Side-chain swaps in an antibody Fv against a Streptomyces SH3 domain-containing protein

The target was an SH3 domain-containing protein from Streptomyces.

Target sequence: MNTRSLTRVAATAAALAATVLIASPTAASAAPAAPRTAPARAALTSVYIWATGVNVRHDGADADCVFYPSRGTCPTVVATVSRTTAQAHCQREGETIRDSGYSNRWWTLVELADGRVGWVNNIYIQGGEKIAGVPDCSW

Starting heavy and light chains, each numbered sequentially: VH: QVQLVQSGAEVKKPGASVKVSCKAFGYTSTDKKIHWVRQAPGQGLEWVGWIRLNSGDTNYAQKFQGRVTMTRDTSISTAYMELSRLRSDDTAVYYCARLVFDVFGPTDSAYWGQGTMVTVSS VL: DIQMTQSPSSVSASVGDRVTIACRASQSTFGLRNWYQQRPGKAPQLLIYTADKLQSGVPSRFSGSGSGTDFTLTINSLQPEDFATYYCQQSYQGIWTFGGGTKLEIK

All structures and effects on binding were predicted by computation, not measured.

1. With aspartate in place of heavy Pro106 and glutamine in place of light Lys53, the binder was predicted to hold the target about as firmly as before. Heavy position 106 made no steady contact in either form, and light position 53 lost only a faint touch on target Ser138. Although the pose shifted, neither position seemed to contribute much, and the starting design remained the parent sequence.

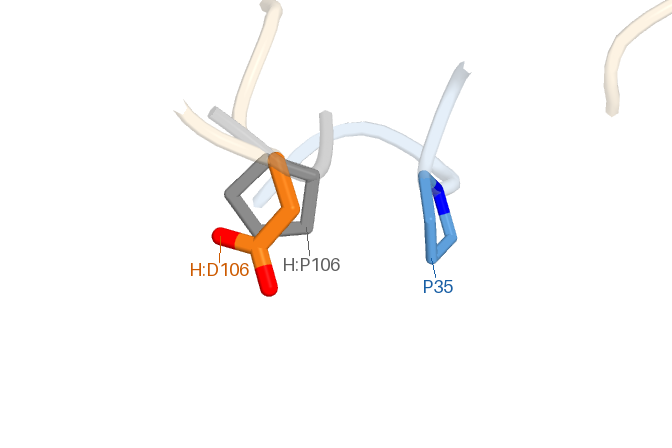
Aspartate (new side chain, orange) in place of heavy Pro106 (old side chain, gray), with target Pro35 (blue) and the old binder laid onto the new pose. Here and below, any dashes link polar atoms that lie close in one sampled model; some don't hold up in repeat predictions, and the text doesn't count them.

2. Lysine in place of heavy Phe104 probably left the binder attached less tightly, according to the model. The ring had rested against target His89 and Val117, whereas lysine found no lasting partner. This patch of strand apparently suited a hydrophobic ring better than a flexible, charged chain, and phenylalanine stayed.

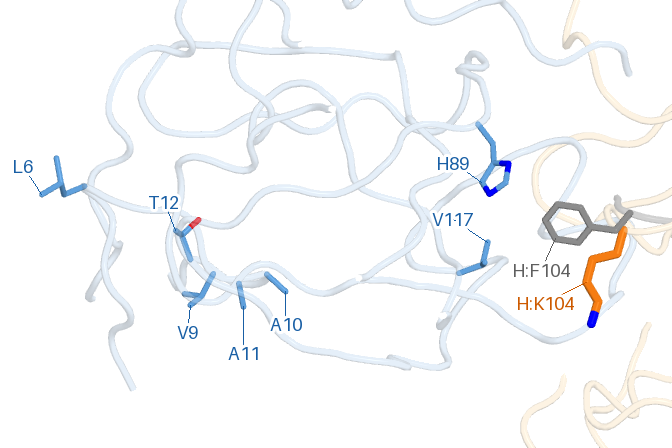
Lysine in place of heavy Phe104, with target residues including His89 and Val117.

3. Judged against the parent sequence, the design with asparagine in place of both heavy Asp31 and light Phe30 had a firmer predicted hold. Heavy Asp31 had sat near the like charge of target Asp59; the neutral amide instead hydrogen-bonded to that residue and packed against it. Light Asn30 kept its main-chain bond to target Arg92, and exchanged packing on target Glu93 for packing on Arg92 and a bond to the Glu93 backbone. Either swap might have outweighed the contacts lost along target residues 62 to 64 as the pose moved. Both were carried forward.

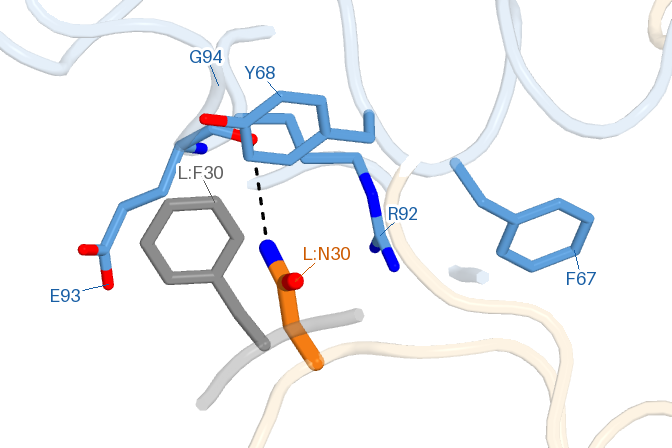
Asparagine in place of light Phe30, with target residues including Arg92 and Glu93.

4. The design with glutamate in place of heavy Phe101 and glutamine in place of heavy Phe104 was expected to bind far less tightly than the parent sequence. The first ring had lain against target Ala63, Val66, Phe67 and Trp139, and the second against target His89, Leu109 and Val117. The variant could not be placed reliably, so lost hydrophobic packing was only a likely explanation. Neither swap was kept.

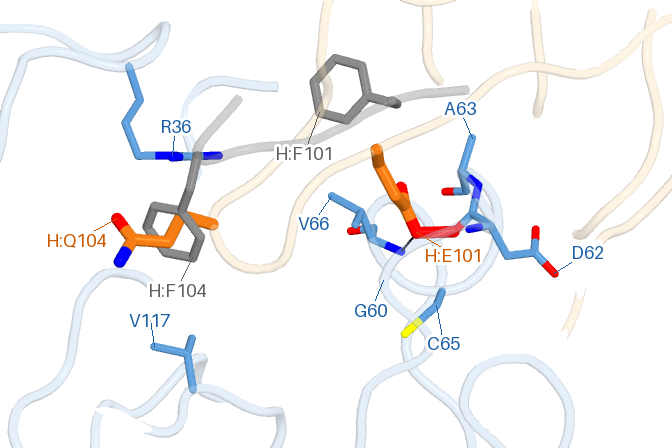
Glutamate and glutamine in place of heavy Phe101 and Phe104, with target residues including Ala63, Val66 and Val117.

5. With methionine in place of light Gln93 and histidine in place of light Gly94, the modelled binder held the target less firmly. Methionine still leaned on target Tyr68 but lacked glutamine's hydrogen bond to it. Histidine, like glycine, only grazed target Asp64, and it also brushed Thr73. The missing bond or the loss of glycine's flexibility might have been responsible, and both swaps were dropped.

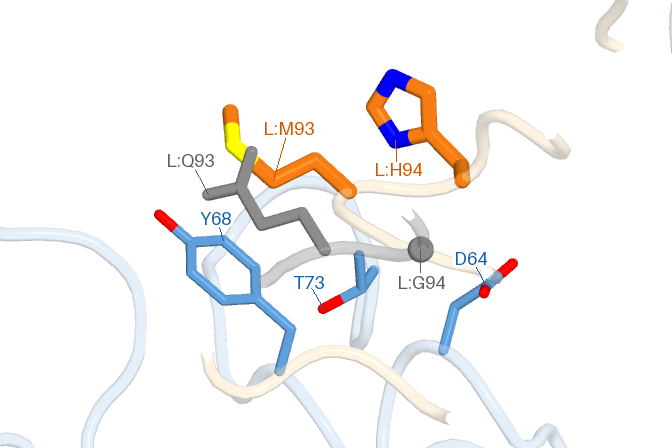
Methionine and histidine in place of light Gln93 and Gly94, with target Asp64, Tyr68 and Thr73.

6. Arginine in place of heavy His35, together with tyrosine in place of light Ser91, probably left binding much weaker in the prediction. The histidine had lightly touched target Asp64, and the serine had hydrogen-bonded to it. No dependable pose emerged, perhaps because the larger side chains crowded this helical aspartate. The parent sequence stood.

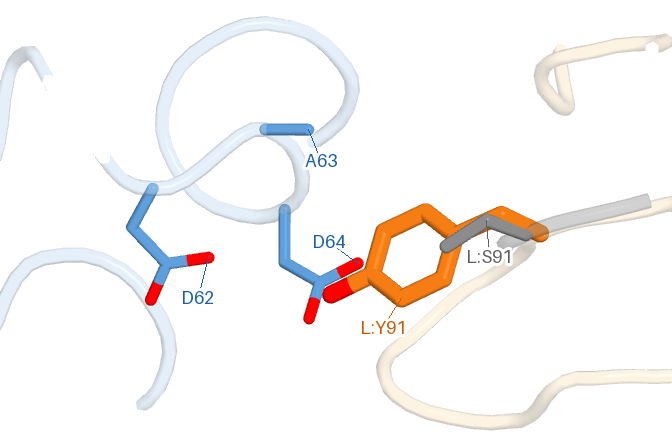
Tyrosine in place of light Ser91, laid onto the earlier design's pose, with target Asp62, Ala63 and Asp64.

7. Compared with the parent sequence, the design with isoleucine in place of heavy Val103 had a computed hold neither clearly firmer nor looser. Isoleucine preserved the packing against target Val66 and Trp139 and also reached Leu109. Valine apparently covered this hydrophobic patch well enough already, and it was retained.

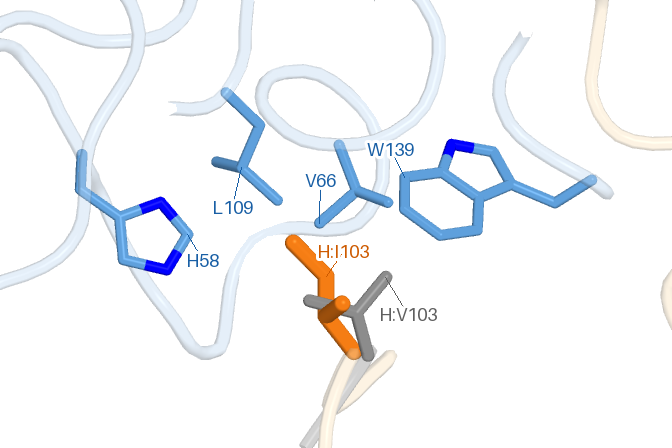
Isoleucine in place of heavy Val103, with target His58, Val66, Leu109 and Trp139.

8. The design with glycine in place of heavy Ser29 and phenylalanine in place of heavy Asp102 was expected to bind about as well as the parent sequence. Neither original residue had a steady partner, nor did the glycine. Phenylalanine lay against target Ala61 and bonded through its backbone to target Arg36, while heavy His35 regained a hydrogen bond to target Asp64. The added contacts brought no evident benefit, and the swaps were set aside.

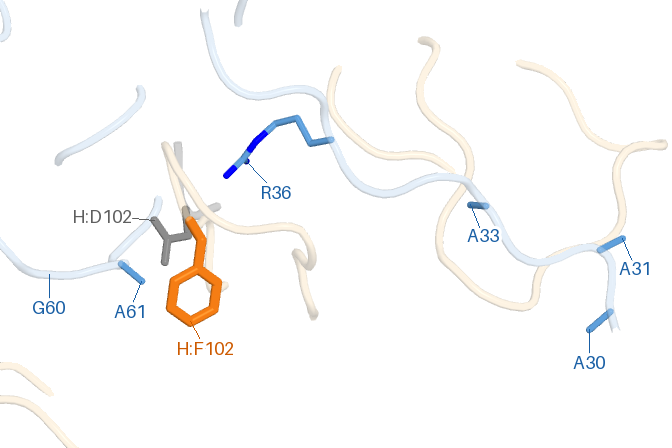
Phenylalanine in place of heavy Asp102, with target residues including Arg36 and Ala61.

9. With threonine in place of heavy Val100, the binder was predicted to hold the target more firmly. Valine had only skimmed target Ala61, whereas threonine, similar in shape but polar, settled against it. In the shifted pose, heavy His35 hydrogen-bonded to target Asp64, heavy Arg98 formed a salt bridge with target Asp62, and the backbones of heavy Leu99 and target Ala63 paired. Heavy Arg52 lost its bond to the backbone of target Thr73. The gain plausibly came from reseating the neighboring residues, and this design became the parent sequence.

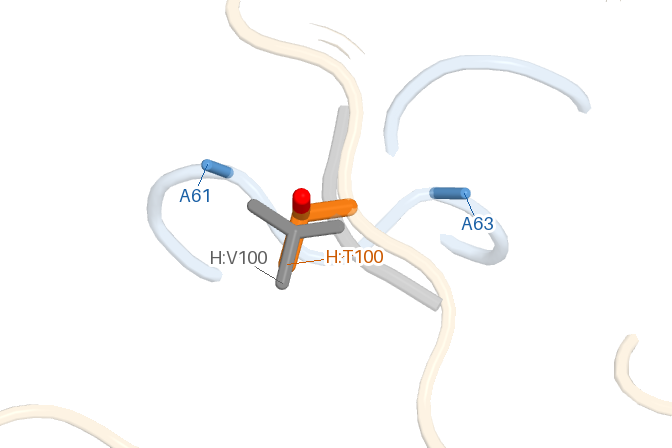
Threonine in place of heavy Val100, with target Ala61 and Ala63.

10. Leucine in place of light Asn30 probably left the modelled binder gripping less tightly. The main-chain bond to target Arg92 survived, but packing against target Glu93 replaced both the packing on Arg92 and the bond to the Glu93 backbone. A wholly nonpolar side chain seemed less suited to this charged stretch of strand, so asparagine stayed.

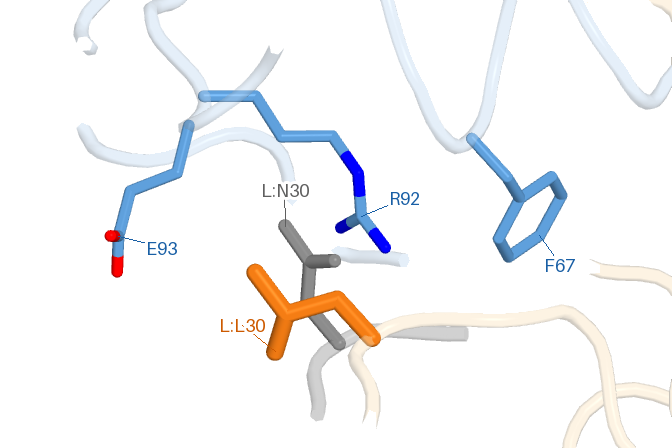
Leucine in place of light Asn30, with target Phe67, Arg92 and Glu93.

11. Judged against the parent sequence, the design with serine in place of heavy Phe104 and asparagine in place of heavy Pro106 had a far looser predicted hold. Serine gave up the ring's contacts with target His89 and Val117 and scarcely reached Trp139, while heavy position 106 still had no steady partner. The salt bridge from heavy Arg98 to target Asp62 also disappeared. As in design 2, losing the ring was a likely cause, although the second swap could have contributed. Both were discarded.

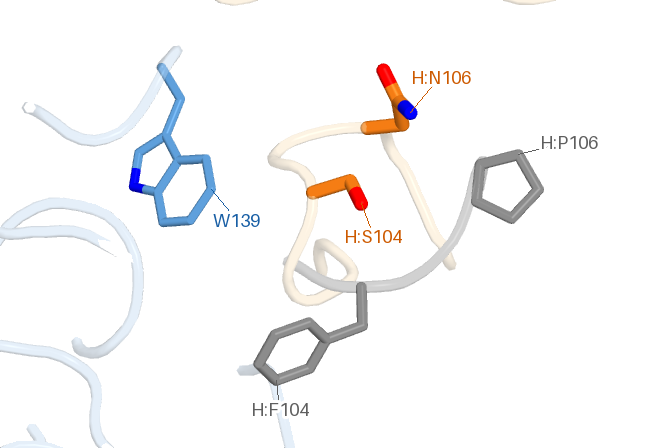
Serine and asparagine in place of heavy Phe104 and Pro106, with target Trp139 and the old binder laid onto the new pose.

12. The design with serine in place of light Thr50 and arginine in place of light Ser91 was expected to bind much less tightly than the parent sequence. Light Thr50 had rested on target Phe67, and light Ser91 had bonded to target Asp64; the new pose was too uncertain to interpret. Together with design 6, this suggested little room at light position 91, though neither design isolated it. The pair was not adopted.

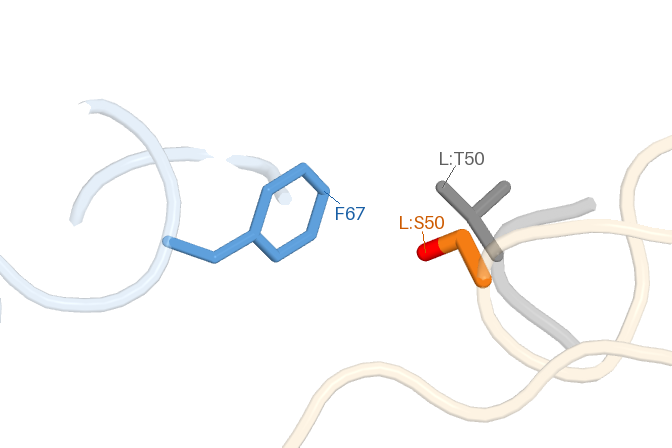
Serine in place of light Thr50, laid onto the earlier design's pose, with target Phe67.

13. With arginine in place of heavy Phe101 and asparagine in place of light Tyr92, the binder was computed to hold the target less firmly. Arginine kept the backbone bond to target Ala61 and the packing on Val66, Phe67 and Trp139, but lost Ala63. Target Tyr68 lost both its packing with light Tyr92 and its hydrogen bond with light Gln93. The shifted pose also brought light Arg33 near the like charge of target Arg92. Any of these changes might have mattered, and both aromatic residues stayed.

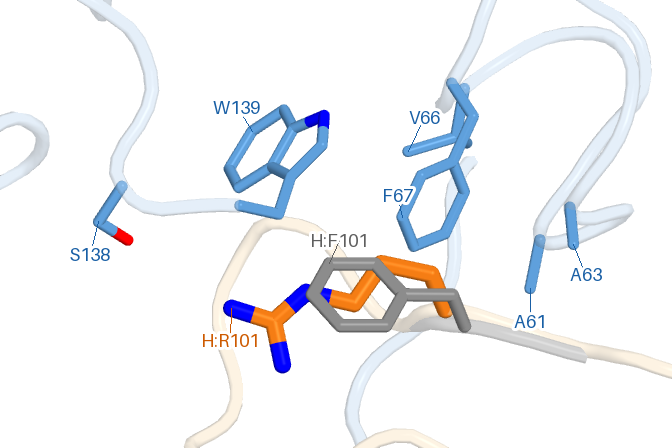
Arginine in place of heavy Phe101, with target residues including Val66, Phe67 and Trp139.

14. Tyrosine in place of heavy Lys33 and tryptophan in place of heavy Phe101 probably left binding far weaker, as modelled. Lysine had formed salt bridges with target Asp62 and Asp64, which tyrosine could not replace. Tryptophan might also have been too large for the phenylalanine's site among target Ala63, Val66, Phe67 and Trp139. Without a trustworthy pose, both explanations remained tentative. The parent sequence was unchanged.

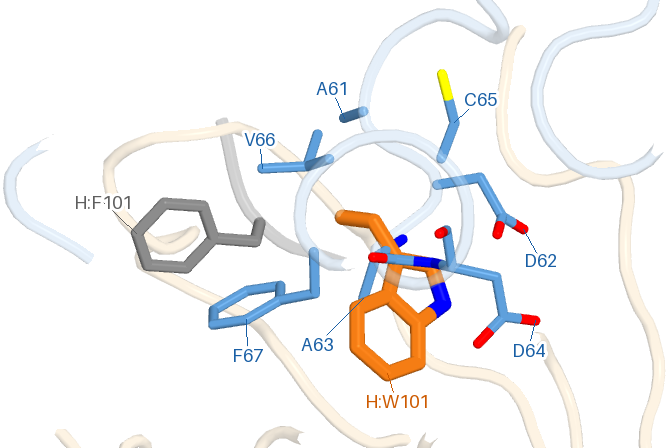
Tryptophan in place of heavy Phe101, laid onto the earlier design's pose, with target residues Ala61 through Phe67.

15. Set against the parent sequence, the design with phenylalanine in place of heavy Asp108 and tyrosine in place of light Asn30 had a far firmer predicted hold. The aspartate had lacked a steady partner, whereas phenylalanine nestled against target Ala63 and Phe67. Tyrosine kept the main-chain bond to target Arg92, no longer packed against it, and both lay against and hydrogen-bonded to Glu93. Light Trp96 replaced light Ser91 in bonding to target Asp64, while heavy Phe101 left target Ala63 and light Thr50 left target Phe67. Either ring might have supplied the gain, and both were carried forward.

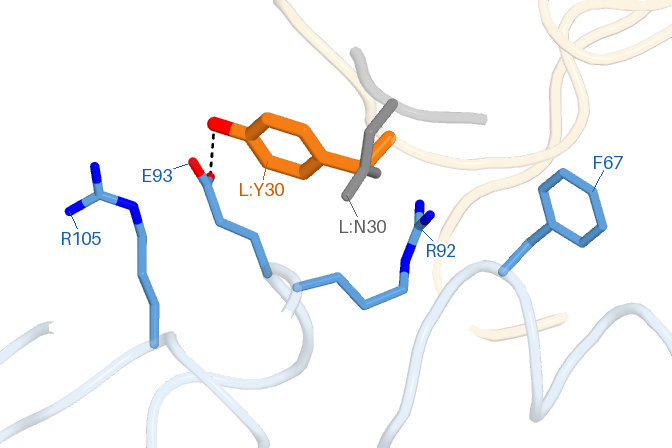
Tyrosine in place of light Asn30, with target Phe67, Arg92, Glu93 and Arg105.

16. The design with arginine in place of light Tyr30 was expected to bind about as well as the parent sequence. Arginine still lay against target Glu93 but made neither of tyrosine's hydrogen bonds, to Glu93 and Arg92. Those bonds thus seemed dispensable, perhaps because a positive side chain also suited the nearby glutamate. Tyrosine was retained.

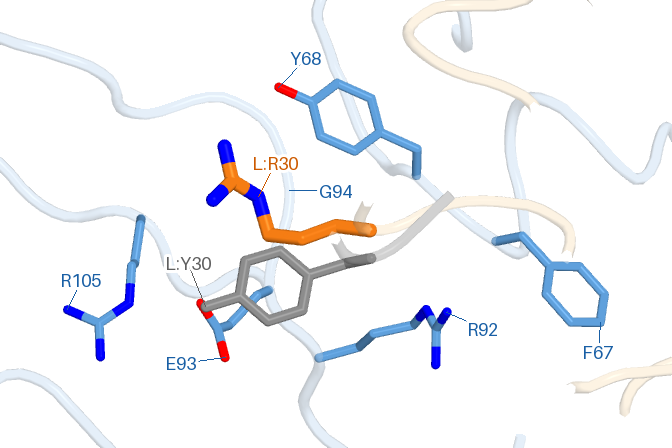
Arginine in place of light Tyr30, with target residues including Arg92 and Glu93.

Design 15 was the best overall and was predicted to bind far more tightly than the start. It carried heavy Asn31, Thr100 and Phe108 together with light Tyr30.

Final sequence: VH: QVQLVQSGAEVKKPGASVKVSCKAFGYTSTNKKIHWVRQAPGQGLEWVGWIRLNSGDTNYAQKFQGRVTMTRDTSISTAYMELSRLRSDDTAVYYCARLTFDVFGPTFSAYWGQGTMVTVSS VL: DIQMTQSPSSVSASVGDRVTIACRASQSTYGLRNWYQQRPGKAPQLLIYTADKLQSGVPSRFSGSGSGTDFTLTINSLQPEDFATYYCQQSYQGIWTFGGGTKLEIK

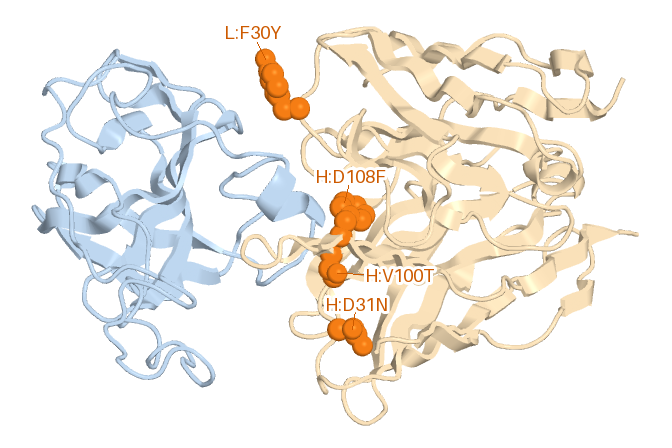
The whole final complex, with the target pale blue, the binder pale orange and the side chains that differ from the start as orange spheres.

The predictions favored a binder that covered the target's hydrophobic surface with its third heavy-chain loop. Heavy Phe101 and Phe108 between them met target Ala63, Val66, Phe67 and Trp139, heavy Phe104 met target His89 and Val117, and valine or isoleucine served at heavy position 103. Threonine was preferred to valine at heavy position 100, beside target Ala61.

Around this core, the favored designs matched target Asp59, Asp62 and Asp64 with positive charges and hydrogen-bond donors: heavy Lys33, His35, Arg52 and Arg98, and light Trp96. They kept light Tyr92 and Gln93 against target Tyr68, and faced target Glu93 with a polar-tipped side chain, tyrosine or arginine, at light position 30.

Single swaps argued against lysine at heavy position 104 and leucine at light position 30. Paired swaps argued, less specifically, against an acid at heavy position 31, bulky residues at heavy position 35 or light position 91, and replacement of heavy Lys33 or Phe101.